Variants of a minibinder against RNA polymerase subunit omega

The target is DNA-directed RNA polymerase subunit omega from Gammaproteobacteria.

Target sequence: MARVTVEDCLDKIPNRFELVLTAAKRARQIEHGAEPLVPMGKEKPTVIALRELGEGKIDRARIEEIENQITLSRSEITEQEIRAELAQFADESAESGRAAAAPTAPDEA

Starting minibinder, 77 residues: SEAEVEEAIQELYEEIDEILDDEDEKEFMKQLFGEFPREMGMSASTVRKAIRAIKKFKVKSVFQLFQVMEKFLLAIQ

The predicted pose of the binder on its target:
Amino acid sequence: MARVTVEDCLDKIPNRFELVLTAAKRARQIEHGAEPLVPMGKEKPTVIALRELGEGKIDRARIEEIENQITLSRSEITEQEIRAELAQFADESAESGRAAAAPTAPDEA
Amino acid sequence: SEAEVEEAIQELYEEIDEILDDEDEKEFMKQLFGEFPREMGMSASTVRKAIRAIKKFKVKSVFQLFQVMEKFLLAIQ
């Protein structure tokens, strides 16, 4: 079987930065029990992820869909964190307006 | 300079050679991670910070190498 190359992967994801990030996401998905789309054998999750991408068995959009399903499952757990962030955002907005008017105003202005 | 960046890339290749056993994995990782400095305009010092991270976390596998490099790339993004 032909081995996957960096060039095969770049044909699918033309940006090396995005390739690394996408492959890392997929590798973690496989590490956490997602079903590999190529025969796993004794290969490591990172190698499997790169092979899947290089062979075109999965793409960035599908990996993001799977990741979003995992995130949505955890969002119920983080609802209280979301409320805390919204409260922090309101404070940050008020603090930003007050900071711009009060302590960060230069004396010379 | 490009000369300093190329020297740092060779240091990265040496680290990959020390960590991995599989010649195909070595070649893949070198081609993948060796082109980032050129394409992203990374400085030699930035490449050496990546090398230090690899050493600090005592990377011993292609999986760990990928994790460290991912976190590093996210940090400089």

All structures and outcomes here are computed predictions, and none is a laboratory measurement.

Trial 1 makes the replacement E70W in helix 4 of the starting design, which serves as the baseline until a variant ranks above it. That design has no reliable placement on the target, so no contacts can be assigned to its Glu70. Computed binding goes down. The variant cannot be placed reliably either. Trading a carboxylate for a large indole ring changes both charge and size, and there are no contacts to say which matters. Glu70 stays.

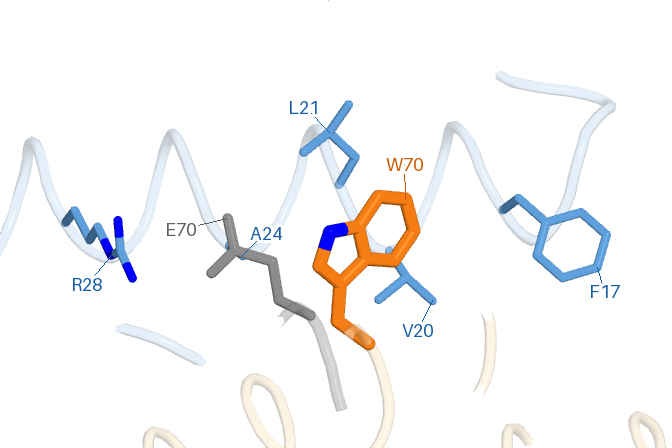
E70W, with the old side chain in gray, the new one in orange and target residues Phe17, Val20, Leu21, Ala24 and Arg28 in blue. In every panel, a dashed line is a polar contact in that particular model; the discussion ignores those that don't recur across predictions.

Trial 2 tests L32R in binder helix 2, putting a long, positively charged side chain in place of a leucine whose target partners are unknown. The variant is a poorer predicted binder than the baseline and is dropped. Its position on the target remains uncertain. Arginine is costly to bury and is a poor substitute in nonpolar packing, which offers a possible reason from chemistry alone.

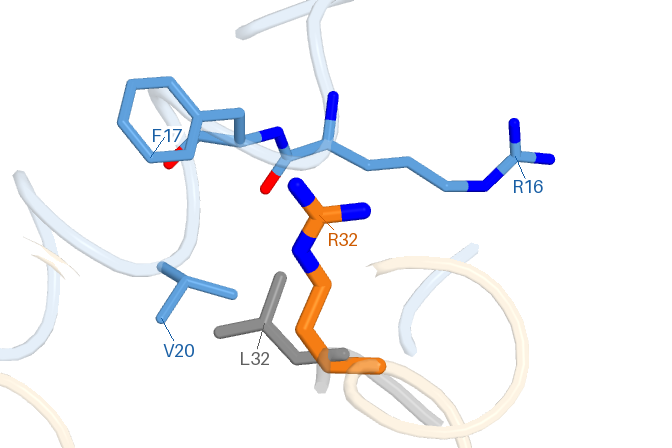
L32R, shown with target residues Arg16, Phe17 and Val20.

Trial 3 moves to the loop at the binder's C-terminus with Q77V. The polar Gln77, which has no assignable contacts in the baseline, becomes a short, branched hydrophobic residue. Predicted affinity falls, and the glutamine is kept. No dependable binding mode emerges with valine. A polar side chain may suit the chain end better, though no contact supports that inference.

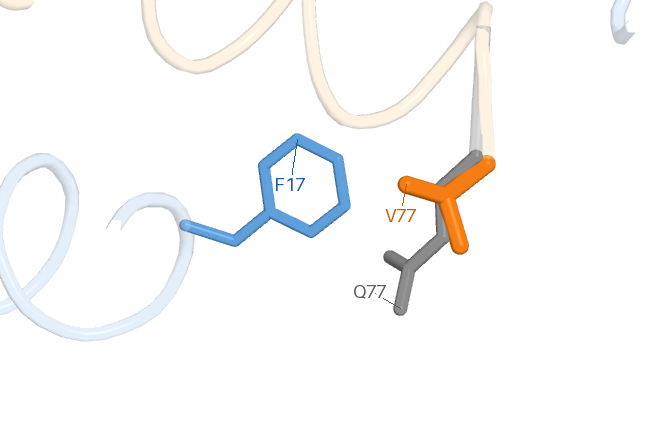
Q77V, shown with target residue Phe17.

Trial 4 is E39D in binder helix 2, which keeps the negative charge and shortens the side chain by one methylene. What Glu39 touches in the baseline is undefined. The replacement is predicted to be tolerated, with essentially no change, and the baseline keeps Glu39. Neither design settles clearly on the target, so the tie says little about whether the two acids are interchangeable in a formed interface.

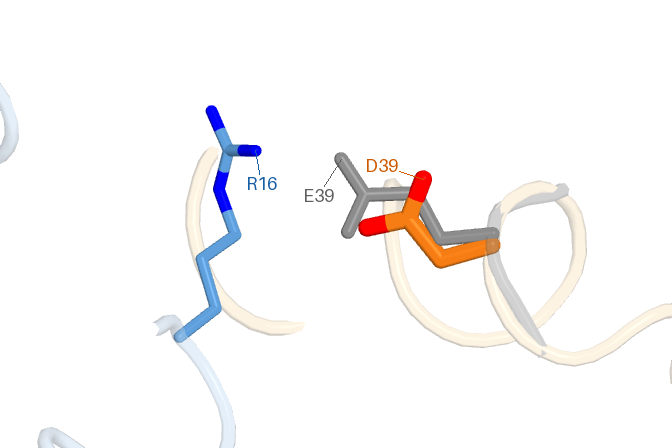
E39D, shown with target residue Arg16.

Trial 5 introduces Q31W in binder helix 2, exchanging a flexible amide with no established target partner for the largest aromatic side chain. This is predicted to be damaging and is not carried forward. The complex is still poorly defined. The cost could come from losing the amide's polarity or from having to accommodate a bulky ring.

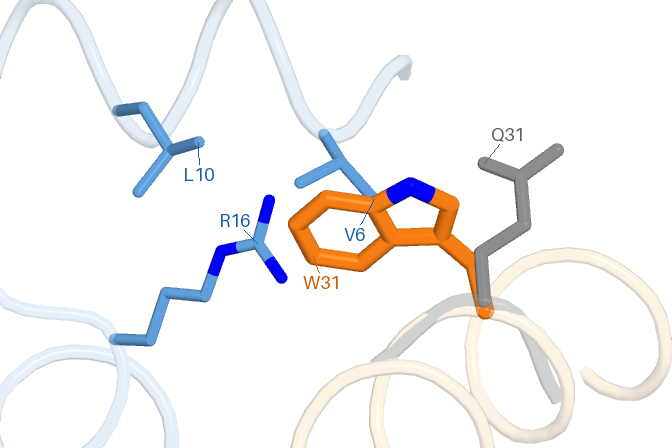
Q31W, shown with target residues Val6, Leu10 and Arg16.

Trial 6 returns to the binder's terminal Gln77, still without known contacts, and makes Q77L. Leucine is closer to glutamine in size than valine is, and it is not branched at the beta carbon. Computed binding goes down relative to the baseline, so Gln77 remains. Leu77 has no trustworthy contacts to inspect. Two differently shaped aliphatic residues have now lost here, which suggests that polarity matters more than shape.

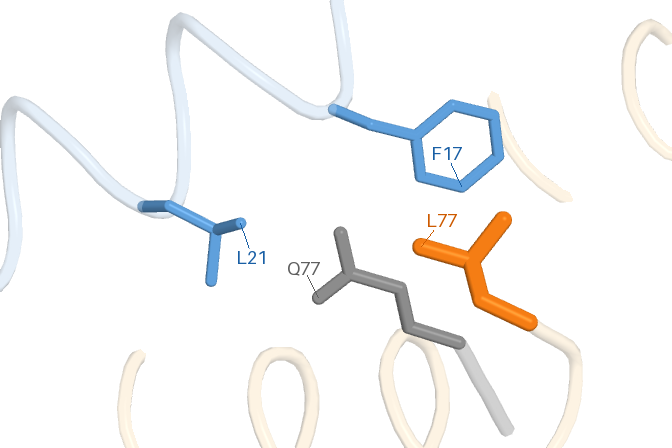
Q77L, shown with target residues Phe17 and Leu21.

Trial 7 makes F66I in binder helix 4. The position stays hydrophobic, but a flat ring whose partners are unresolved gives way to a smaller, beta-branched side chain. The result is a poorer predicted binder, and Phe66 is retained. The variant also lacks a clear docking position. Isoleucine offers less surface for packing, which may account for the loss.

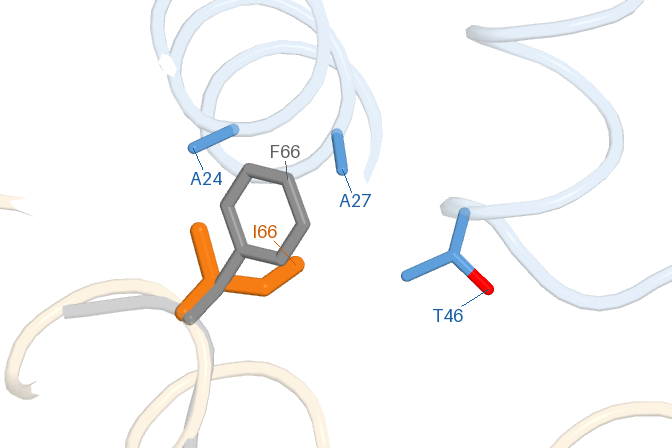
F66I, shown with target residues Ala24, Ala27 and Thr46.

Trial 8 tries Q31F, placing a smaller ring than tryptophan at binder Gln31, whose baseline contacts remain unknown. Predicted affinity falls, and the baseline is unchanged. Again the binder cannot be located on the target with any certainty. Taken with Q31W, the outcome suggests that this position prefers a flexible polar residue to an aromatic one.

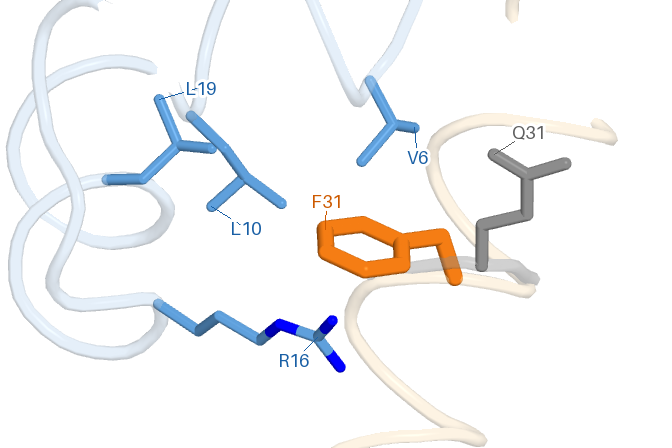
Q31F, shown with target residues Val6, Leu10, Arg16 and Leu19.

Trial 9 reverses a charge in binder helix 3 with K49E. Like the rest of the starting design, Lys49 has no contacts that can be assigned. Computed binding goes up by a large margin, and the K49E variant becomes the baseline. The binder now has a defined placement, with helices 2 and 4 against the target. Glu49 itself makes no consistent contact with the target, so direct contacts do not explain the gain.

The effect is presumably indirect. Position 49 lies near the binder's own Arg48 and Arg52, and an acid there could ease repulsion and steady the helix. The replacement also makes the binder more negative, which might suit a target surface carrying Arg16, Arg28 and Lys44. The trial does not distinguish these possibilities.

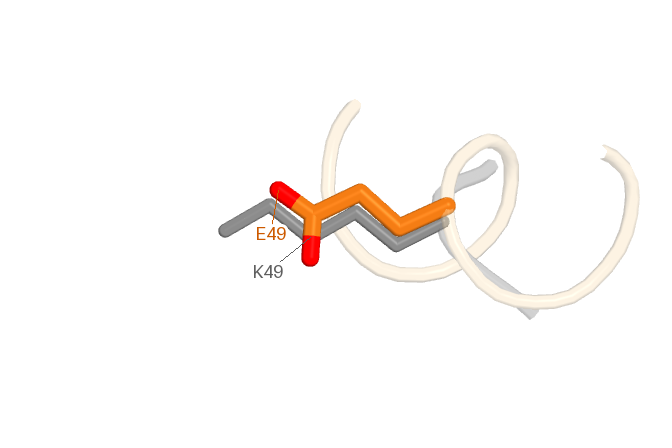
K49E on the binder, with no target residue near enough to be drawn.

Trial 10 adds V62S to the K49E baseline. Val62, in binder helix 4, rests against target Lys44 and Thr46. The replacement is predicted to be damaging, and valine stays. Ser62 still meets Thr46 but no longer reaches Lys44. The likely reason is that valine's methyl groups cover nonpolar parts of both target residues, while the smaller, polar serine cannot span that surface.

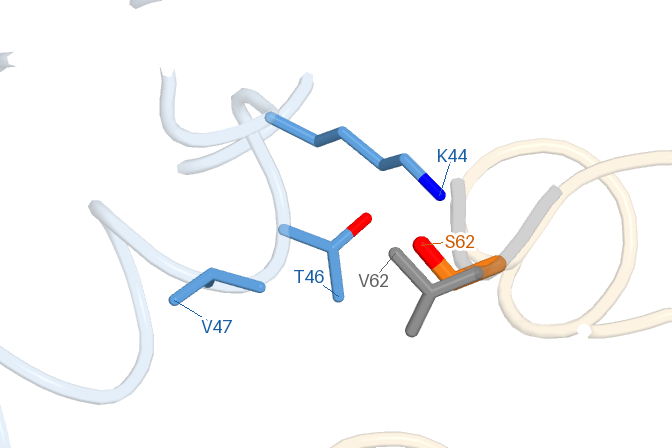
V62S, shown with target residues Lys44, Thr46 and Val47.

Trial 11 enlarges a side chain in binder helix 3 with A53L. Ala53 has no persistent contact with the target. Predicted affinity falls sharply, and the replacement is discarded. Leu53 has no persistent target contact either, so the interface gives no direct explanation. One possibility is that leucine crowds the binder's own helices and shifts those that face the target.

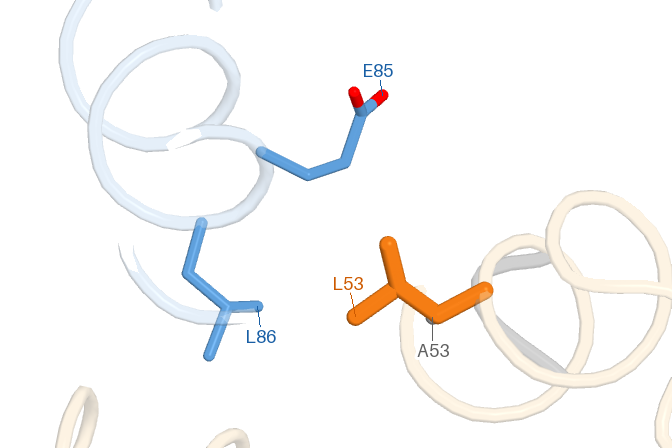
A53L, shown with target residues Glu85 and Leu86.

Trial 12 is F33Y, which adds a single hydroxyl to a ring in binder helix 2. In the baseline, Phe33 lies against target Val20. The variant is a far poorer predicted binder, so Phe33 is kept. With tyrosine, the binder loses its defined placement altogether. The ring probably occupies a snug, nonpolar space, where a hydroxyl would need extra room and would shed water without finding a hydrogen-bond partner.

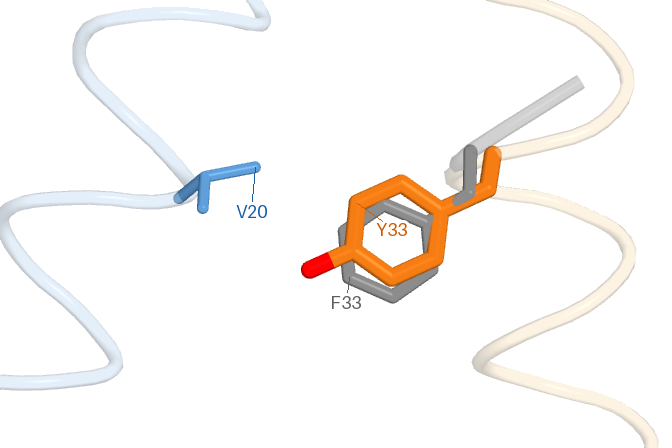
F33Y, shown with target residue Val20.

Trial 13 tests M29I, also in binder helix 2, where Met29 only grazes target Leu50. Computed binding drops steeply, and the baseline keeps methionine. The variant has no reliable binding mode. Such a light contact seems too little to explain the size of the loss. Methionine is flexible and unbranched, whereas isoleucine carries its bulk close to the backbone, so the replacement may disturb packing within the binder.

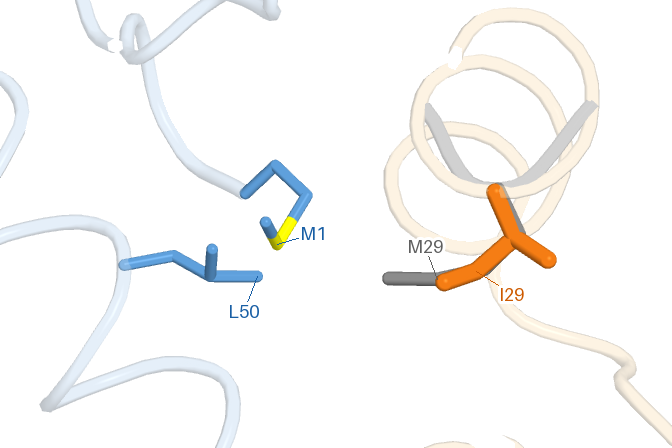
M29I, shown with target residues Met1 and Leu50.

Trial 14 makes L74F near the end of binder helix 4. Leu74 sits on a hydrophobic patch formed by target Phe17 and Leu21. The replacement is predicted to be severely damaging and is not kept. The complex becomes too uncertain to give Phe74 any contacts. Both residues are nonpolar, so shape is the likely issue, with the larger, rigid ring perhaps holding the helix away from the target.

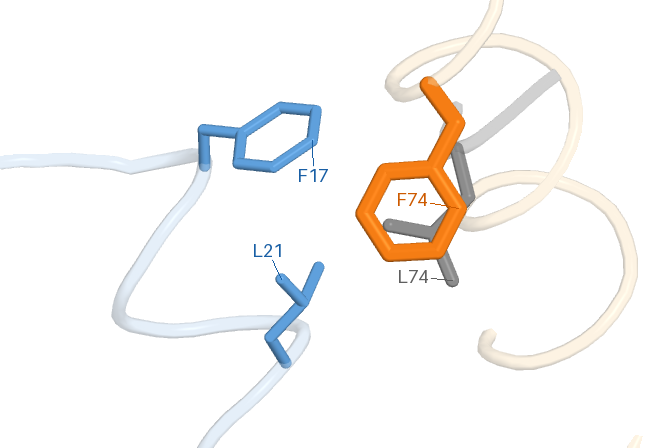
L74F, shown with target residues Phe17 and Leu21.

Trial 15 changes the neighboring binder residue with L73V. Leu73 touches target Phe17 and Val20. Predicted affinity falls a long way, and Leu73 remains. The variant no longer docks in a dependable way. Valine is shorter and may fail to bridge the two target side chains. It is also less favorable in a helix than leucine, and either effect could loosen this end of helix 4.

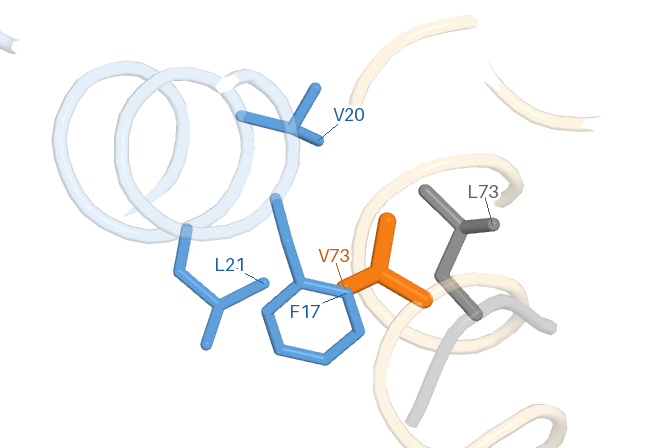
L73V, shown with target residues Phe17, Val20 and Leu21.

Trial 16 revisits binder position 39 with E39Y. In the current baseline, Glu39 lies alongside target Arg16 and forms a salt bridge with it. Computed binding goes down greatly, and glutamate is retained. No clear arrangement of the two chains survives. Tyrosine can stack with arginine, but it cannot supply the opposite charge, so loss of the salt bridge is a plausible cause, as is the added bulk. The tolerance of E39D fits this reading, although that comparison involves designs with no defined interface.

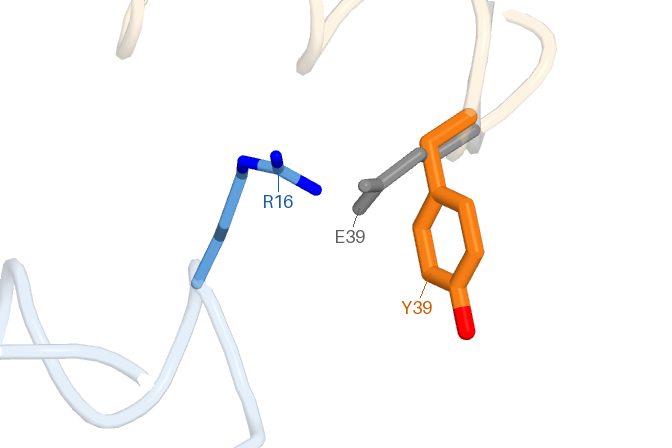
E39Y, shown with target residue Arg16.

Trial 17 makes F36L in binder helix 2, exchanging an aromatic ring for a smaller aliphatic side chain. Phe36 contacts target Arg16, Phe17 and Val20. The variant is a far better predicted binder and becomes the baseline, now carrying both K49E and F36L. Leu36 keeps the contacts with Arg16 and Phe17 and gives up the one with Val20.

The gain therefore does not come from touching more target residues at this position. Binder Phe33 and Leu73 also meet Val20, and the ring of Phe36 may overfill that shared space. Leucine would keep the site hydrophobic while letting the surrounding side chains settle more comfortably.

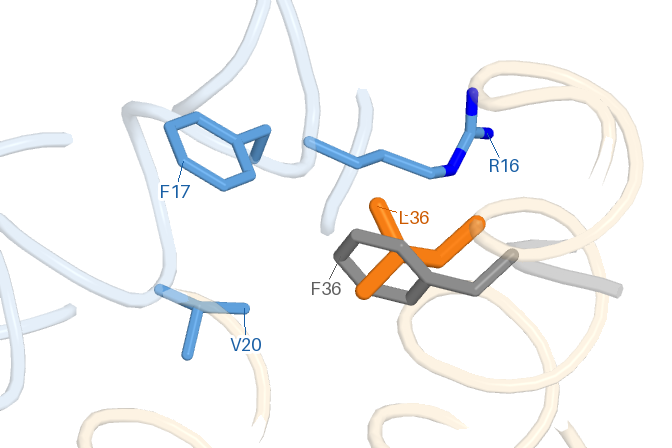
F36L, shown with target residues Arg16, Phe17 and Val20.

Trial 18 tests Q77M on the baseline with both replacements. Here the binder's terminal Gln77 leans on target Phe17. Predicted affinity falls, and glutamine stays. Met77 touches the same Phe17, and elsewhere binder Phe28 picks up a contact with target Cys9, so the contacts do not account for the decline. Valine, leucine and methionine all rank below glutamine at this position, consistent with a partly exposed chain end that is better served by a polar group.

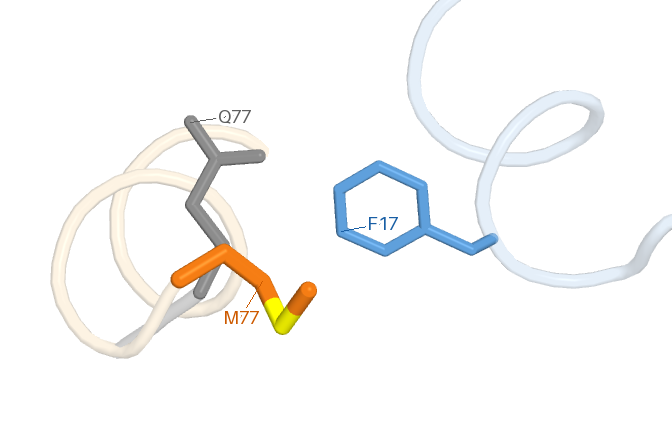
Q77M, shown with target residue Phe17.

The best design overall is that of trial 17, which differs from the starting design by F36L and K49E. It is a far better predicted binder than the start, and its interface is modelled with confidence.

Final sequence: SEAEVEEAIQELYEEIDEILDDEDEKEFMKQLFGELPREMGMSASTVREAIRAIKKFKVKSVFQLFQVMEKFLLAIQ

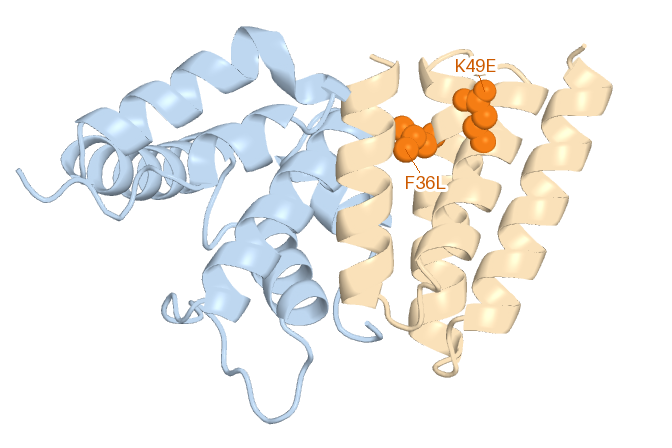
The whole final complex, with the target in pale blue, the binder in pale orange and the side chains changed by F36L and K49E as orange spheres.

The predictions favor a binder that lays two helices over the target's hydrophobic stretch around Phe17, Val20 and Leu21. From binder helix 2, Leu32 and Phe33 cover target Val20, while Leu36 and Met40 meet target Phe17. From helix 4, Leu73 bridges target Phe17 and Val20, Leu74 covers target Leu21, and Phe66 spreads across target Val20, Ala23, Ala24, Thr46 and Leu50. Fit appears to matter more than bulk. Leucine is favored over phenylalanine at binder positions 36 and 74, but also over the smaller valine at 73. On the flanks, binder Val62 supplies nonpolar contact with target Thr46, and binder Phe28 nestles between the target's N-terminal residues and Leu50.

Around this center, the modelled interface pairs binder acids with the target's basic residues. Binder Glu39 forms a salt bridge with target Arg16 and a hydrogen bond to its backbone, binder Glu70 pairs with target Arg28, and binder Glu25 pairs with target Lys44. Binder Gln67 hydrogen-bonds to target Arg28 and the backbone of target Ala24, while binder Phe63 lies against target Ala27, Arg28 and Glu31. Binder positions 25, 28, 40, 63 and 67 are never varied, so their roles rest on the modelled structure alone, and positions 31, 32, 66 and 70 are varied only in designs without a defined placement.

The predictions disfavor aromatic rings in place of binder Gln31, Glu39 or Glu70, and polar or charged groups at 32, 33 or 62. They also disfavor beta-branched residues at 29, 66 or 73, leucine in place of the small Ala53, and hydrophobic residues at 77. What they favor is a closely fitted nonpolar center with leucine at 36, acids facing target Arg16, Arg28 and Lys44, and, away from the interface, glutamate over lysine at binder position 49.